# A minibinder against a lipocalin-like domain

We begin with a helical minibinder of 71 residues: MSERLRELLREFREIIREVEEKLENGEDPTEALNRLYRVVEEILIVADEEEYRDVVKQVHAVLIMFDANEE

Its target was a lipocalin-like domain-containing protein from Eubacteriales: MKKNFLLLFTTFLLFTLTATGCSNKVSGNLGKDGIKLVGTWNGVGNALGRDASYNCDYLSFSIDKEGQFTLKDITQNKTCLSGGLSVSSSKFSLNTGSETAVGLPSGWDDLGSGSTLSYTMPSENILVLTYDNVSYLFKKYKNGTQSDSANTTGPLLNLTENDVWYSKEDFTTDTNRYKLSLYDNYMELHSLDEKAATENEPAFITNFFYLSSRDNEFTFYTYKDDSMNLPAVFKDLPNGFSKCTMKIHAENNSLTLSYKGQNLLFTNK

Backbone model:
């Protein structure tokens, strides 16, 4: 009873300060390092190296400019945990008062006041959070028209209507030798060679893993070994993972894969 | 789930932890990453579409972490 009064009084005090517009630092402290964290981050897949009991697709992590955070189950529309977030170096510190976590994914069930998480931002849109040796990946949620108009034509997600592309191999007499299928964060390359596969059952070659974009140029990793029938554009790739580029001109139905000045053109017709 | 797929997923998870540990310690994870992708190719043969998609998501996350350490 008295604890509930103190929690309610503390919450009421925070709202009072916010309503007067005096200070934005009532419950958190993002500092210089934390400003890039402001926004909404959606969980993606399973925790790294874990099975489906560690799934976080349902989880949203919102951080405002005052350093207030909310962890939310978006499928049930229920708050799992909320409070203040303080950022120092590459770590988060949580202040949740007397609130206890509800419905957080495996390994994070005991997050609360005084919890410390490590974070890494591989890109401005990707956040990896680690607590108690469990690492969850989050992707920044695009909500609103001002997120970045120069990059809105870039992300693979914006191509769902045109998610299958076909190539002509300029170095061969064959037509439409490759099929590229675009997904949220990766692409699949298949062979359409009549000797290896038909269009209905194309032979898988490799994946391309999206990393970043600027304007209409995308950077991705691709994998090569000596057994793969990769397109001639990639003939000079070293074995293992290499960074390659892709340009998409959706207005012209044109997609170009590039490596070291070599190009392969795809169209979505 | 087949016995082969369970074995492949166990190996997959072990290699991911190895890559993460090497990145944390400033060690070169390239050989482990190559082993990881070869296991993924075997998983493609025996996994259903949902199981394969989950594996690909984890490879994506590991490559993002690897790329961040290259810069």
């Amino acid at each position: 009873m008295k604890k509930n009064f103190l929690l309610l009084f503390t919450t009421f005090l925070l709202f009072t300060l916010t309503a007067t517009g005096c200070s934005n630092k009532v419950s958190g402290n993002l500092g210089k390092d934390g400003i890039k964290l402001v926004g909404t981050w959606n969980g993606v897949g399973n925790a790294l190296g874990r099975d489906a009991s560690y799934n976080c697709d349902y989880l949203s992590f919102s951080i405002d400019k005052e350093g207030q955070f909310t962890l939310k189950d978006i499928t049930q529309n229920k708050t799992c945990l909320s409070g203040g977030l303080s950022v120092s170096s590459s770590k988060f510190s949580l202040n949740t008062g007397s609130e206890t976590a509800v419905g957080l994914p495996s390994g994070w069930d005991d997050l609360g006041s005084g919890s410390t998480l490590s974070y890494t931002m591989p890109s401005e849109n990707i956040l990896v959070l680690t607590y108690d040796n469990v690492s969850y990946l989050f992707k920044k949620y695009k909500n609103g028209t001002q997120s970045d108009s120069a990059n809105t034509t870039g992300p693979l997600l914006n191509l769902t209507e045109n998610d299958v592309w076909y190539s002509k191999e300029d170095f061969t007499t064959d037509t439409n030798r490759y099929k590229l299928s675009l997904y949220d964060n990766y692409m699949e390359l298949h062979s359409l060679d009549e000797k290896a596969a038909t269009e209905n059952e194309p032979a898988f070659i490799t994946n391309f893993f999206y990393l970043s974009s600027r304007d209409n140029e995308f950077t991705f990793y691709t994998y090569k070994d000596d057994s793969m029938n990769l397109p001639a554009v990639f003939k000079d790739l070293p074995n293992g993972f290499s960074k390659c580029t892709m340009k998409i001109h959706a207005e012209n139905n044109s997609l170009t894969l590039s490596y070291k000045g070599q190009n392969l053109l795809f169209t979505n017709k | 789930m087949s016995e082969r797929l369970r074995e492949l997923l166990r190996e997959f998870r072990e290699i991911i932890r190895e890559v993460e540990e090497k990145l944390e310690n400033g060690e070169d994870p390239t050989e482990a990453l190559n082993r990881l992708y070869r296991v993924v190719e075997e998983i493609l043969i025996v996994a259903d579409e949902e199981e394969y998609r989950d594996v690909v998501k984890q490879v994506h996350a590991v490559l993002i972490m690897f790329d961040a350490n290259e810069e």

Helix 1 of the binder lay against the target loop at L48, G49 and R50. Helix 2 covered target F204, N207, Y223 and F241, while helix 3 ran across target F209 and Y221 toward P122 and K243.

Every structure and binding change here was computed, not observed. Each variant was built on the best design so far, which we'll call the baseline, and mutations always refer to the binder.

## 1. L63I and A68V

Binder L63 nestled among target F209, Y221 and F241, and A68 touched target P122. Predicted binding after these mutations was far worse than the baseline's. No reliable pose emerged. Both new side chains branch near the backbone, which may have suited this helix poorly.

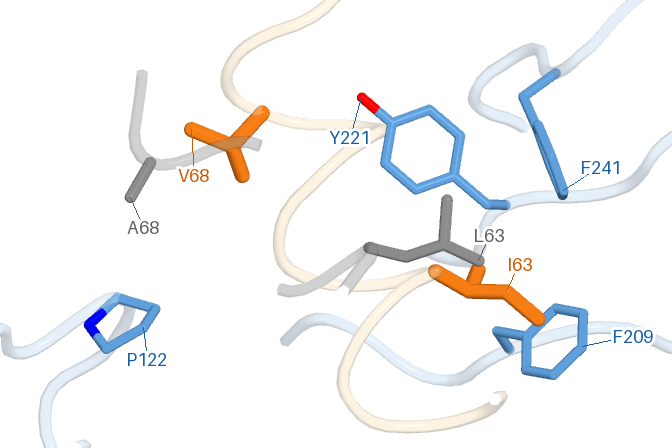
L63I and A68V overlaid on the earlier pose, with old side chains gray, new ones orange, and target P122, F209, Y221 and F241 blue. Each close-up shows one of several predicted models, with close polar atoms joined by dashes; a bond that most other predictions lack is treated as absent in the text.

## 2. E20D and R38A

Binder E20 rested on target L48, while R38 only grazed target Y223. Relative to the baseline, this variant was predicted to bind far worse. It could not be placed with confidence, and such modest contacts hardly explain so large a loss.

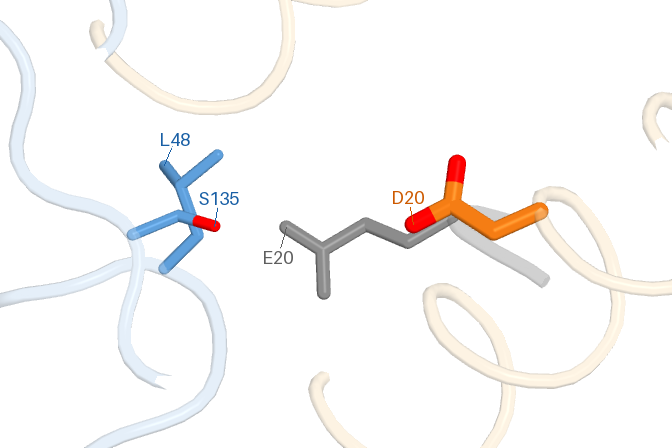
E20D overlaid on the earlier pose, near target L48 and S135.

## 3. Q58F and I64L

Binder Q58 hydrogen-bonded to the target backbone at G49 and R50, and I64 sat against target P122 and I126. Once mutated, the design became a much weaker predicted binder.

In a shifted pose, F58 met target L48 and S135, and L64 met target P122 and L211. Helix 1 lost contacts with target G49 and R50. Phenylalanine cannot make glutamine's hydrogen bonds, which may have contributed.

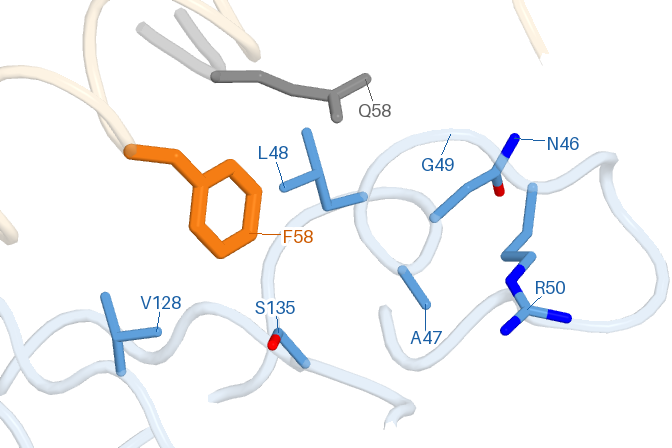
Q58F with target L48, G49, R50 and S135.

## 4. Y52A and I64L

Binder Y52 hydrogen-bonded to target N207, with I64 again on target P122 and I126. For this variant, modelled binding deteriorated sharply, leaving no dependable pose. I64L had now featured in two large losses, although never alone.

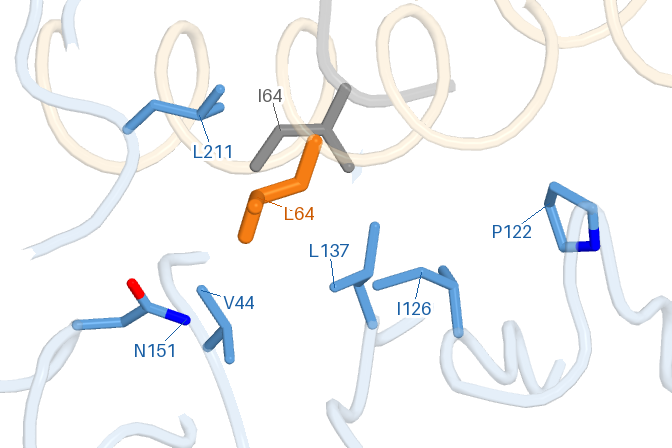
I64L with target P122, I126, L137 and L211.

## 5. N34L and Y37S

Binder N34 leaned on target Y223. Y37 hydrogen-bonded to target T206 and N207 and lay against F209, Y223 and F241. Computed binding afterward fell far below the baseline's, and the pose was uncertain. Serine keeps a hydroxyl but lacks tyrosine's ring and reach, a plausible cause.

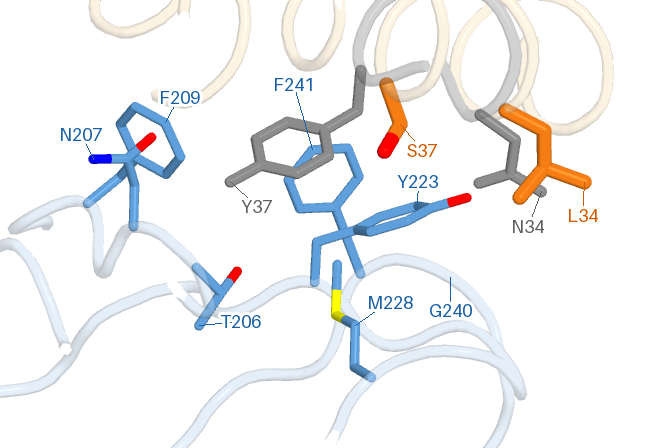
Y37S and N34L overlaid on the earlier pose, with target N207, F209, Y223 and F241.

## 6. I64F and D67V

Binder I64 contacted target P122 and I126, while D67 touched target L211 and Y221 and formed a salt bridge with K243. Against the baseline, the pair was expected to bind much worse. No convincing pose was found. Added bulk at 64 or lost charge at 67 could have been responsible.

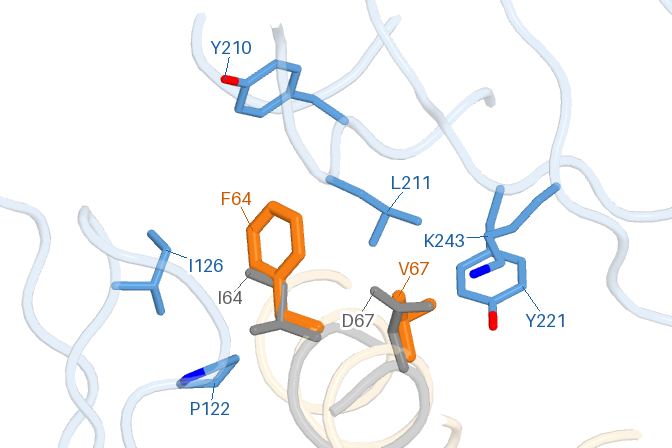
D67V and I64F overlaid on the earlier pose, with target P122, I126, Y221 and K243.

## 7. L33V and N34Y

These helix 2 neighbors touched target F241 and Y223, respectively. With both mutations in, the design became a far weaker binder in the prediction, with no trustworthy placement. Perhaps valine fell short of its partner, or tyrosine crowded the site.

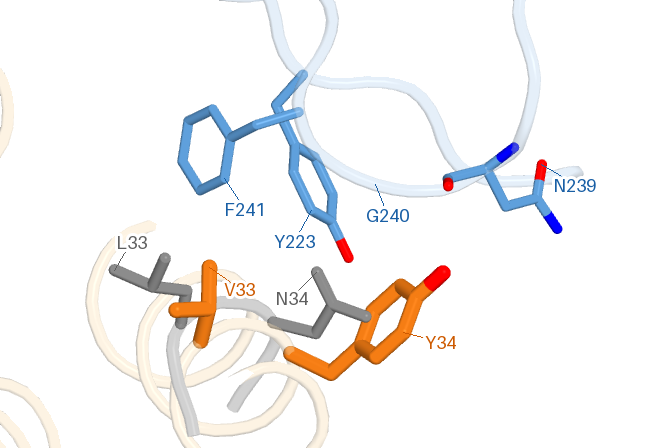
N34Y and L33V overlaid on the earlier pose, beside target Y223, G240 and F241.

## 8. L44R and A61R

Binder L44 lay on target F204, and A61 brushed target L48 and L137. For this variant, predicted binding persisted about unchanged, so the baseline stayed.

R44 still lay on target F204, while R61 found no consistent partner. The pose moved, adding hydrogen bonds to target E188, Y221 and F241 but shedding helix 1 contacts. Those changes may have cancelled out.

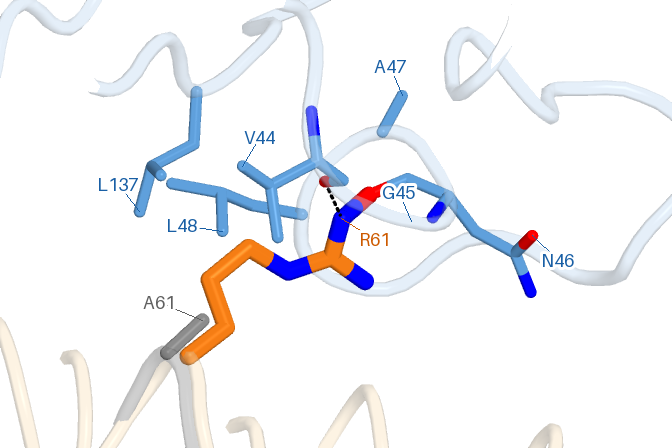
A61R near target G45, L48 and L137.

## 9. L44R and E70Q

Here the mutation over target F204 was paired with one at E70, which skimmed target Y221. Predicted binding was better than the baseline's, and both mutations were carried forward.

Both positions kept their contacts. Binder R38 gained a hydrogen bond to target Y223, while binder R13 left the target loop. Arginine's long stem apparently substituted for leucine, but the contacts don't clearly explain the gain.

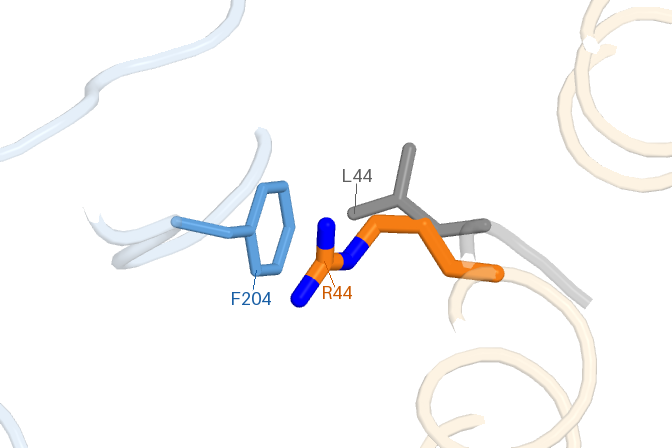
L44R against target F204.

## 10. E41R and I64V

In the new baseline, E41 just reached target M228, and I64 touched target I126, K139 and L211. Relative to that design, this variant was predicted to bind better, and it became the baseline.

R41 settled on target F204 and hydrogen-bonded to the I205 backbone, and binder R44 gained a hydrogen bond to target H190. V64 fitted against target P122, I126 and L137. E41 had originally sat near target D225, so relief of repulsion may have helped, though neither mutation was tested alone.

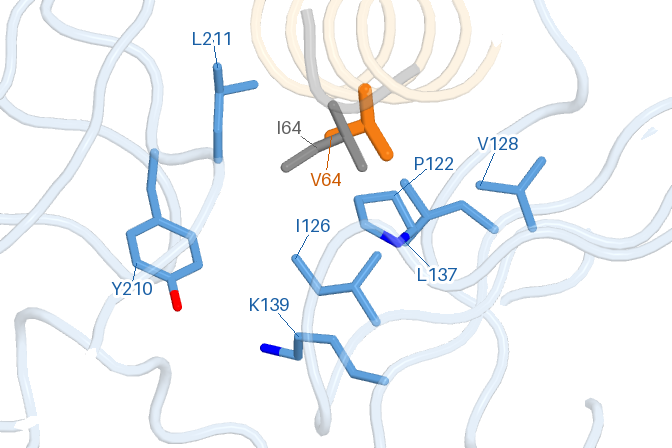
I64V among target P122, I126, L137 and L211.

## 11. R53S and A61R

Binder R53 hydrogen-bonded to target Y183 and Y186 and formed a salt bridge with E188. A61 lightly touched target L48 and L137. Once mutated, the design became a weaker predicted binder.

S53 held no lasting contact, and R61 rested on target G45, probably too little to replace that polar network.

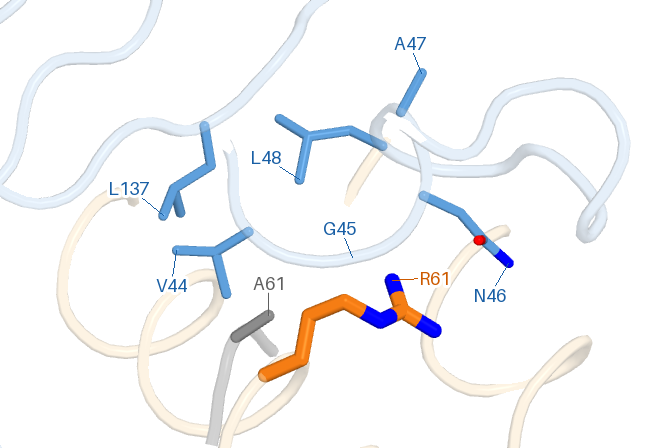
A61R with target G45, L48 and L137.

## 12. R44K and F66W

Binder R44 engaged target H190 and F204, and F66 lay against target Y221. Here modelled binding held about level, and neither mutation was kept.

K44 retained target F204 and formed a salt bridge with E188, while W66 added target F241. Binder R53, however, lost its hydrogen bonds and salt bridge, suggesting an even trade.

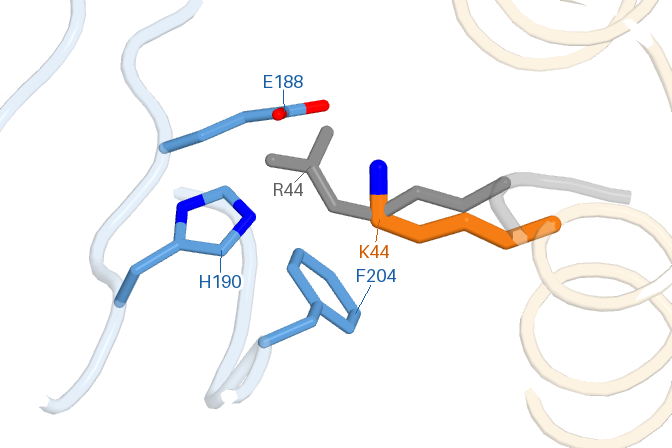
R44K with target E188, H190 and F204.

## 13. Y52H and M65F

Binder Y52 now hydrogen-bonded to target E188, and M65 rested on target L48. Computed binding after these mutations was far worse than the baseline's, with the pose unresolved. Histidine may have been too short, or phenylalanine too rigid to replace methionine.

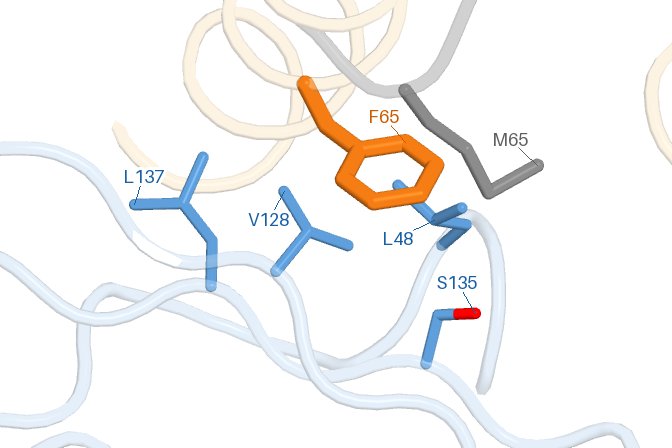
M65F overlaid on the earlier pose, near target L48, V128 and L137.

## 14. N34F and E49M

Binder N34 touched target Y223 and G240 and hydrogen-bonded to the F241 backbone. E49 grazed target Y183. Compared with the baseline, this variant was expected to bind far worse.

F34 kept the packing without the hydrogen bond, and M49 remained peripheral. The pose shifted, costing binder Y37, R38 and R41 contacts, so the larger ring may have displaced helix 2.

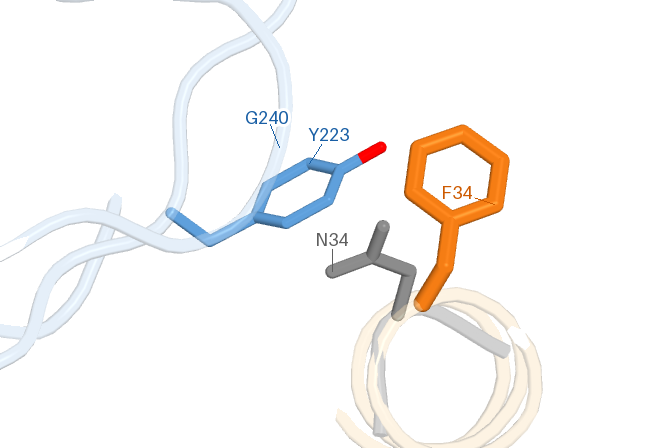
N34F beside target Y223 and G240, with the old binder overlaid on the new pose.

## 15. R41D and R44E

Both arginines lay on target F204, with R41 hydrogen-bonded to target I205 and R44 to target H190. With acids introduced, the design became a much weaker predicted binder.

D41 scarcely reached target F204, E44 stayed on it, and both hydrogen bonds disappeared. Carboxylates cannot donate such bonds, and nearby target E188 may also have repelled E44.

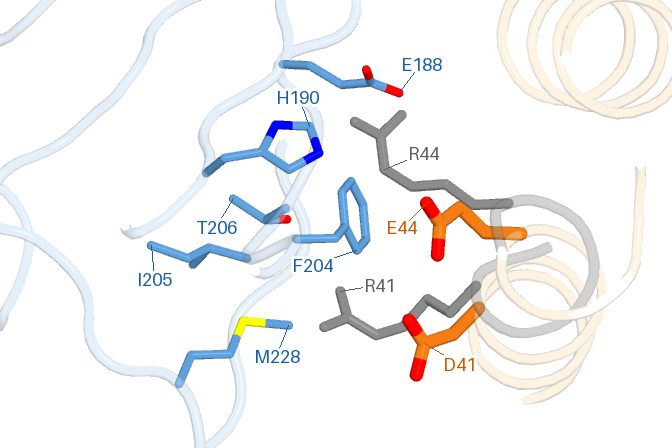
R41D and R44E with target E188, H190, F204 and I205.

## 16. Y37V and R44I

Binder Y37 linked target N207 with F209, Y223 and F241, while R44 engaged target H190 and F204. For this variant, predicted binding deteriorated greatly.

V37 kept only target Y223 and F241, I44 kept only target F204, and binder R53 lost hydrogen bonds. Like the earlier serine, valine probably could not fill tyrosine's role, though both came with another mutation.

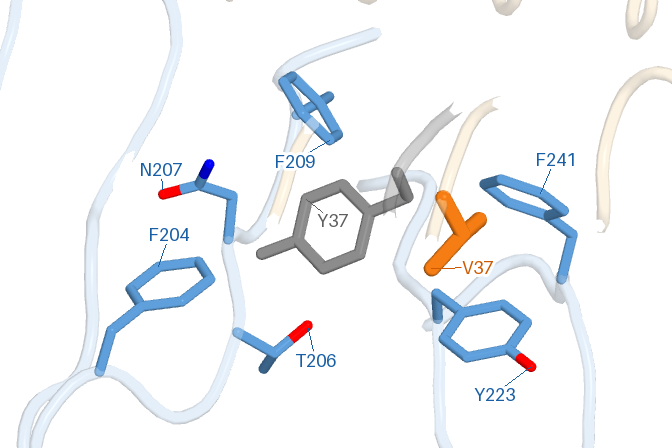
Y37V with target N207, F209, Y223 and F241.

## 17. R41F and L63K

Binder R41 contacted target F204 and I205, and L63 sat among target F209, Y221 and F241. Modelled binding afterward was far poorer than the baseline's, and no credible pose remained. Burying lysine's charge was probably costly, and phenylalanine could not supply arginine's hydrogen bond.

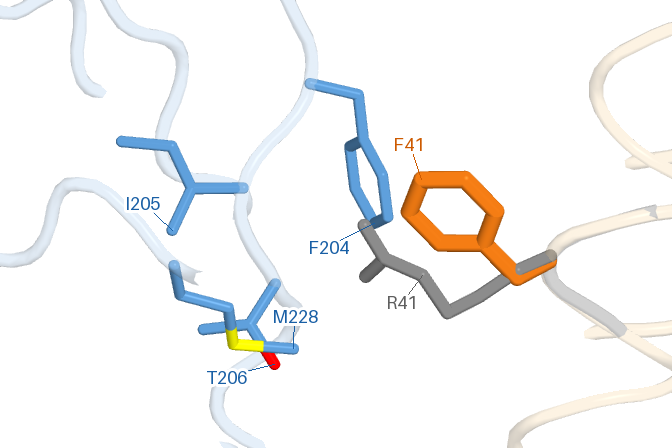
R41F overlaid on the earlier pose, near target F204, I205 and M228.

## What the target wanted

The best design was variant 10, carrying E41R, L44R, I64V and E70Q. It was predicted to bind far better than the start, with a confidently modelled interface.

Its sequence was: MSERLRELLREFREIIREVEEKLENGEDPTEALNRLYRVVREIRIVADEEEYRDVVKQVHAVLVMFDANQE

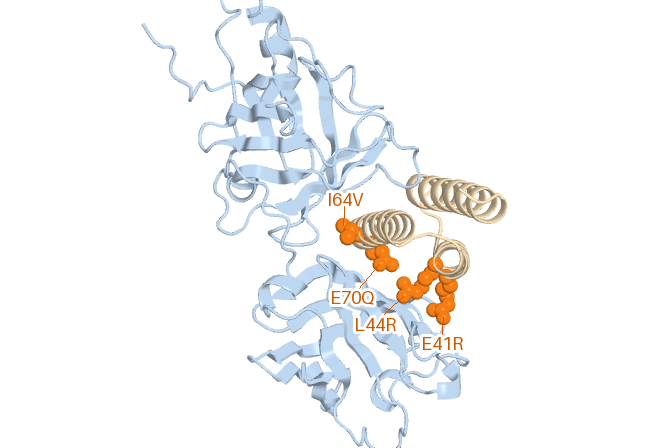
The final complex, with the target pale blue, the binder pale orange and the mutated side chains as orange spheres.

Because mutations came in pairs, preferences at single positions remain inferences. The predictions favored binder Y37 and L63 on the target's aromatic patch around F209 and F241: a ring able to hydrogen-bond, beside a nonpolar side chain. Over target F204 they favored long, positive side chains, with arginine at 41 and arginine or lysine at 44.

Around that core, the favored binder had compact, nonpolar V64, flexible M65, and polar contacts from N34, Y52, R53, Q58 and D67. The predictions went against variants that shrank Y37, put a charge at 63, placed acids at 41 and 44, set leucine or phenylalanine at 64, or traded the polar residues at 34, 58 and 67 for hydrophobic ones.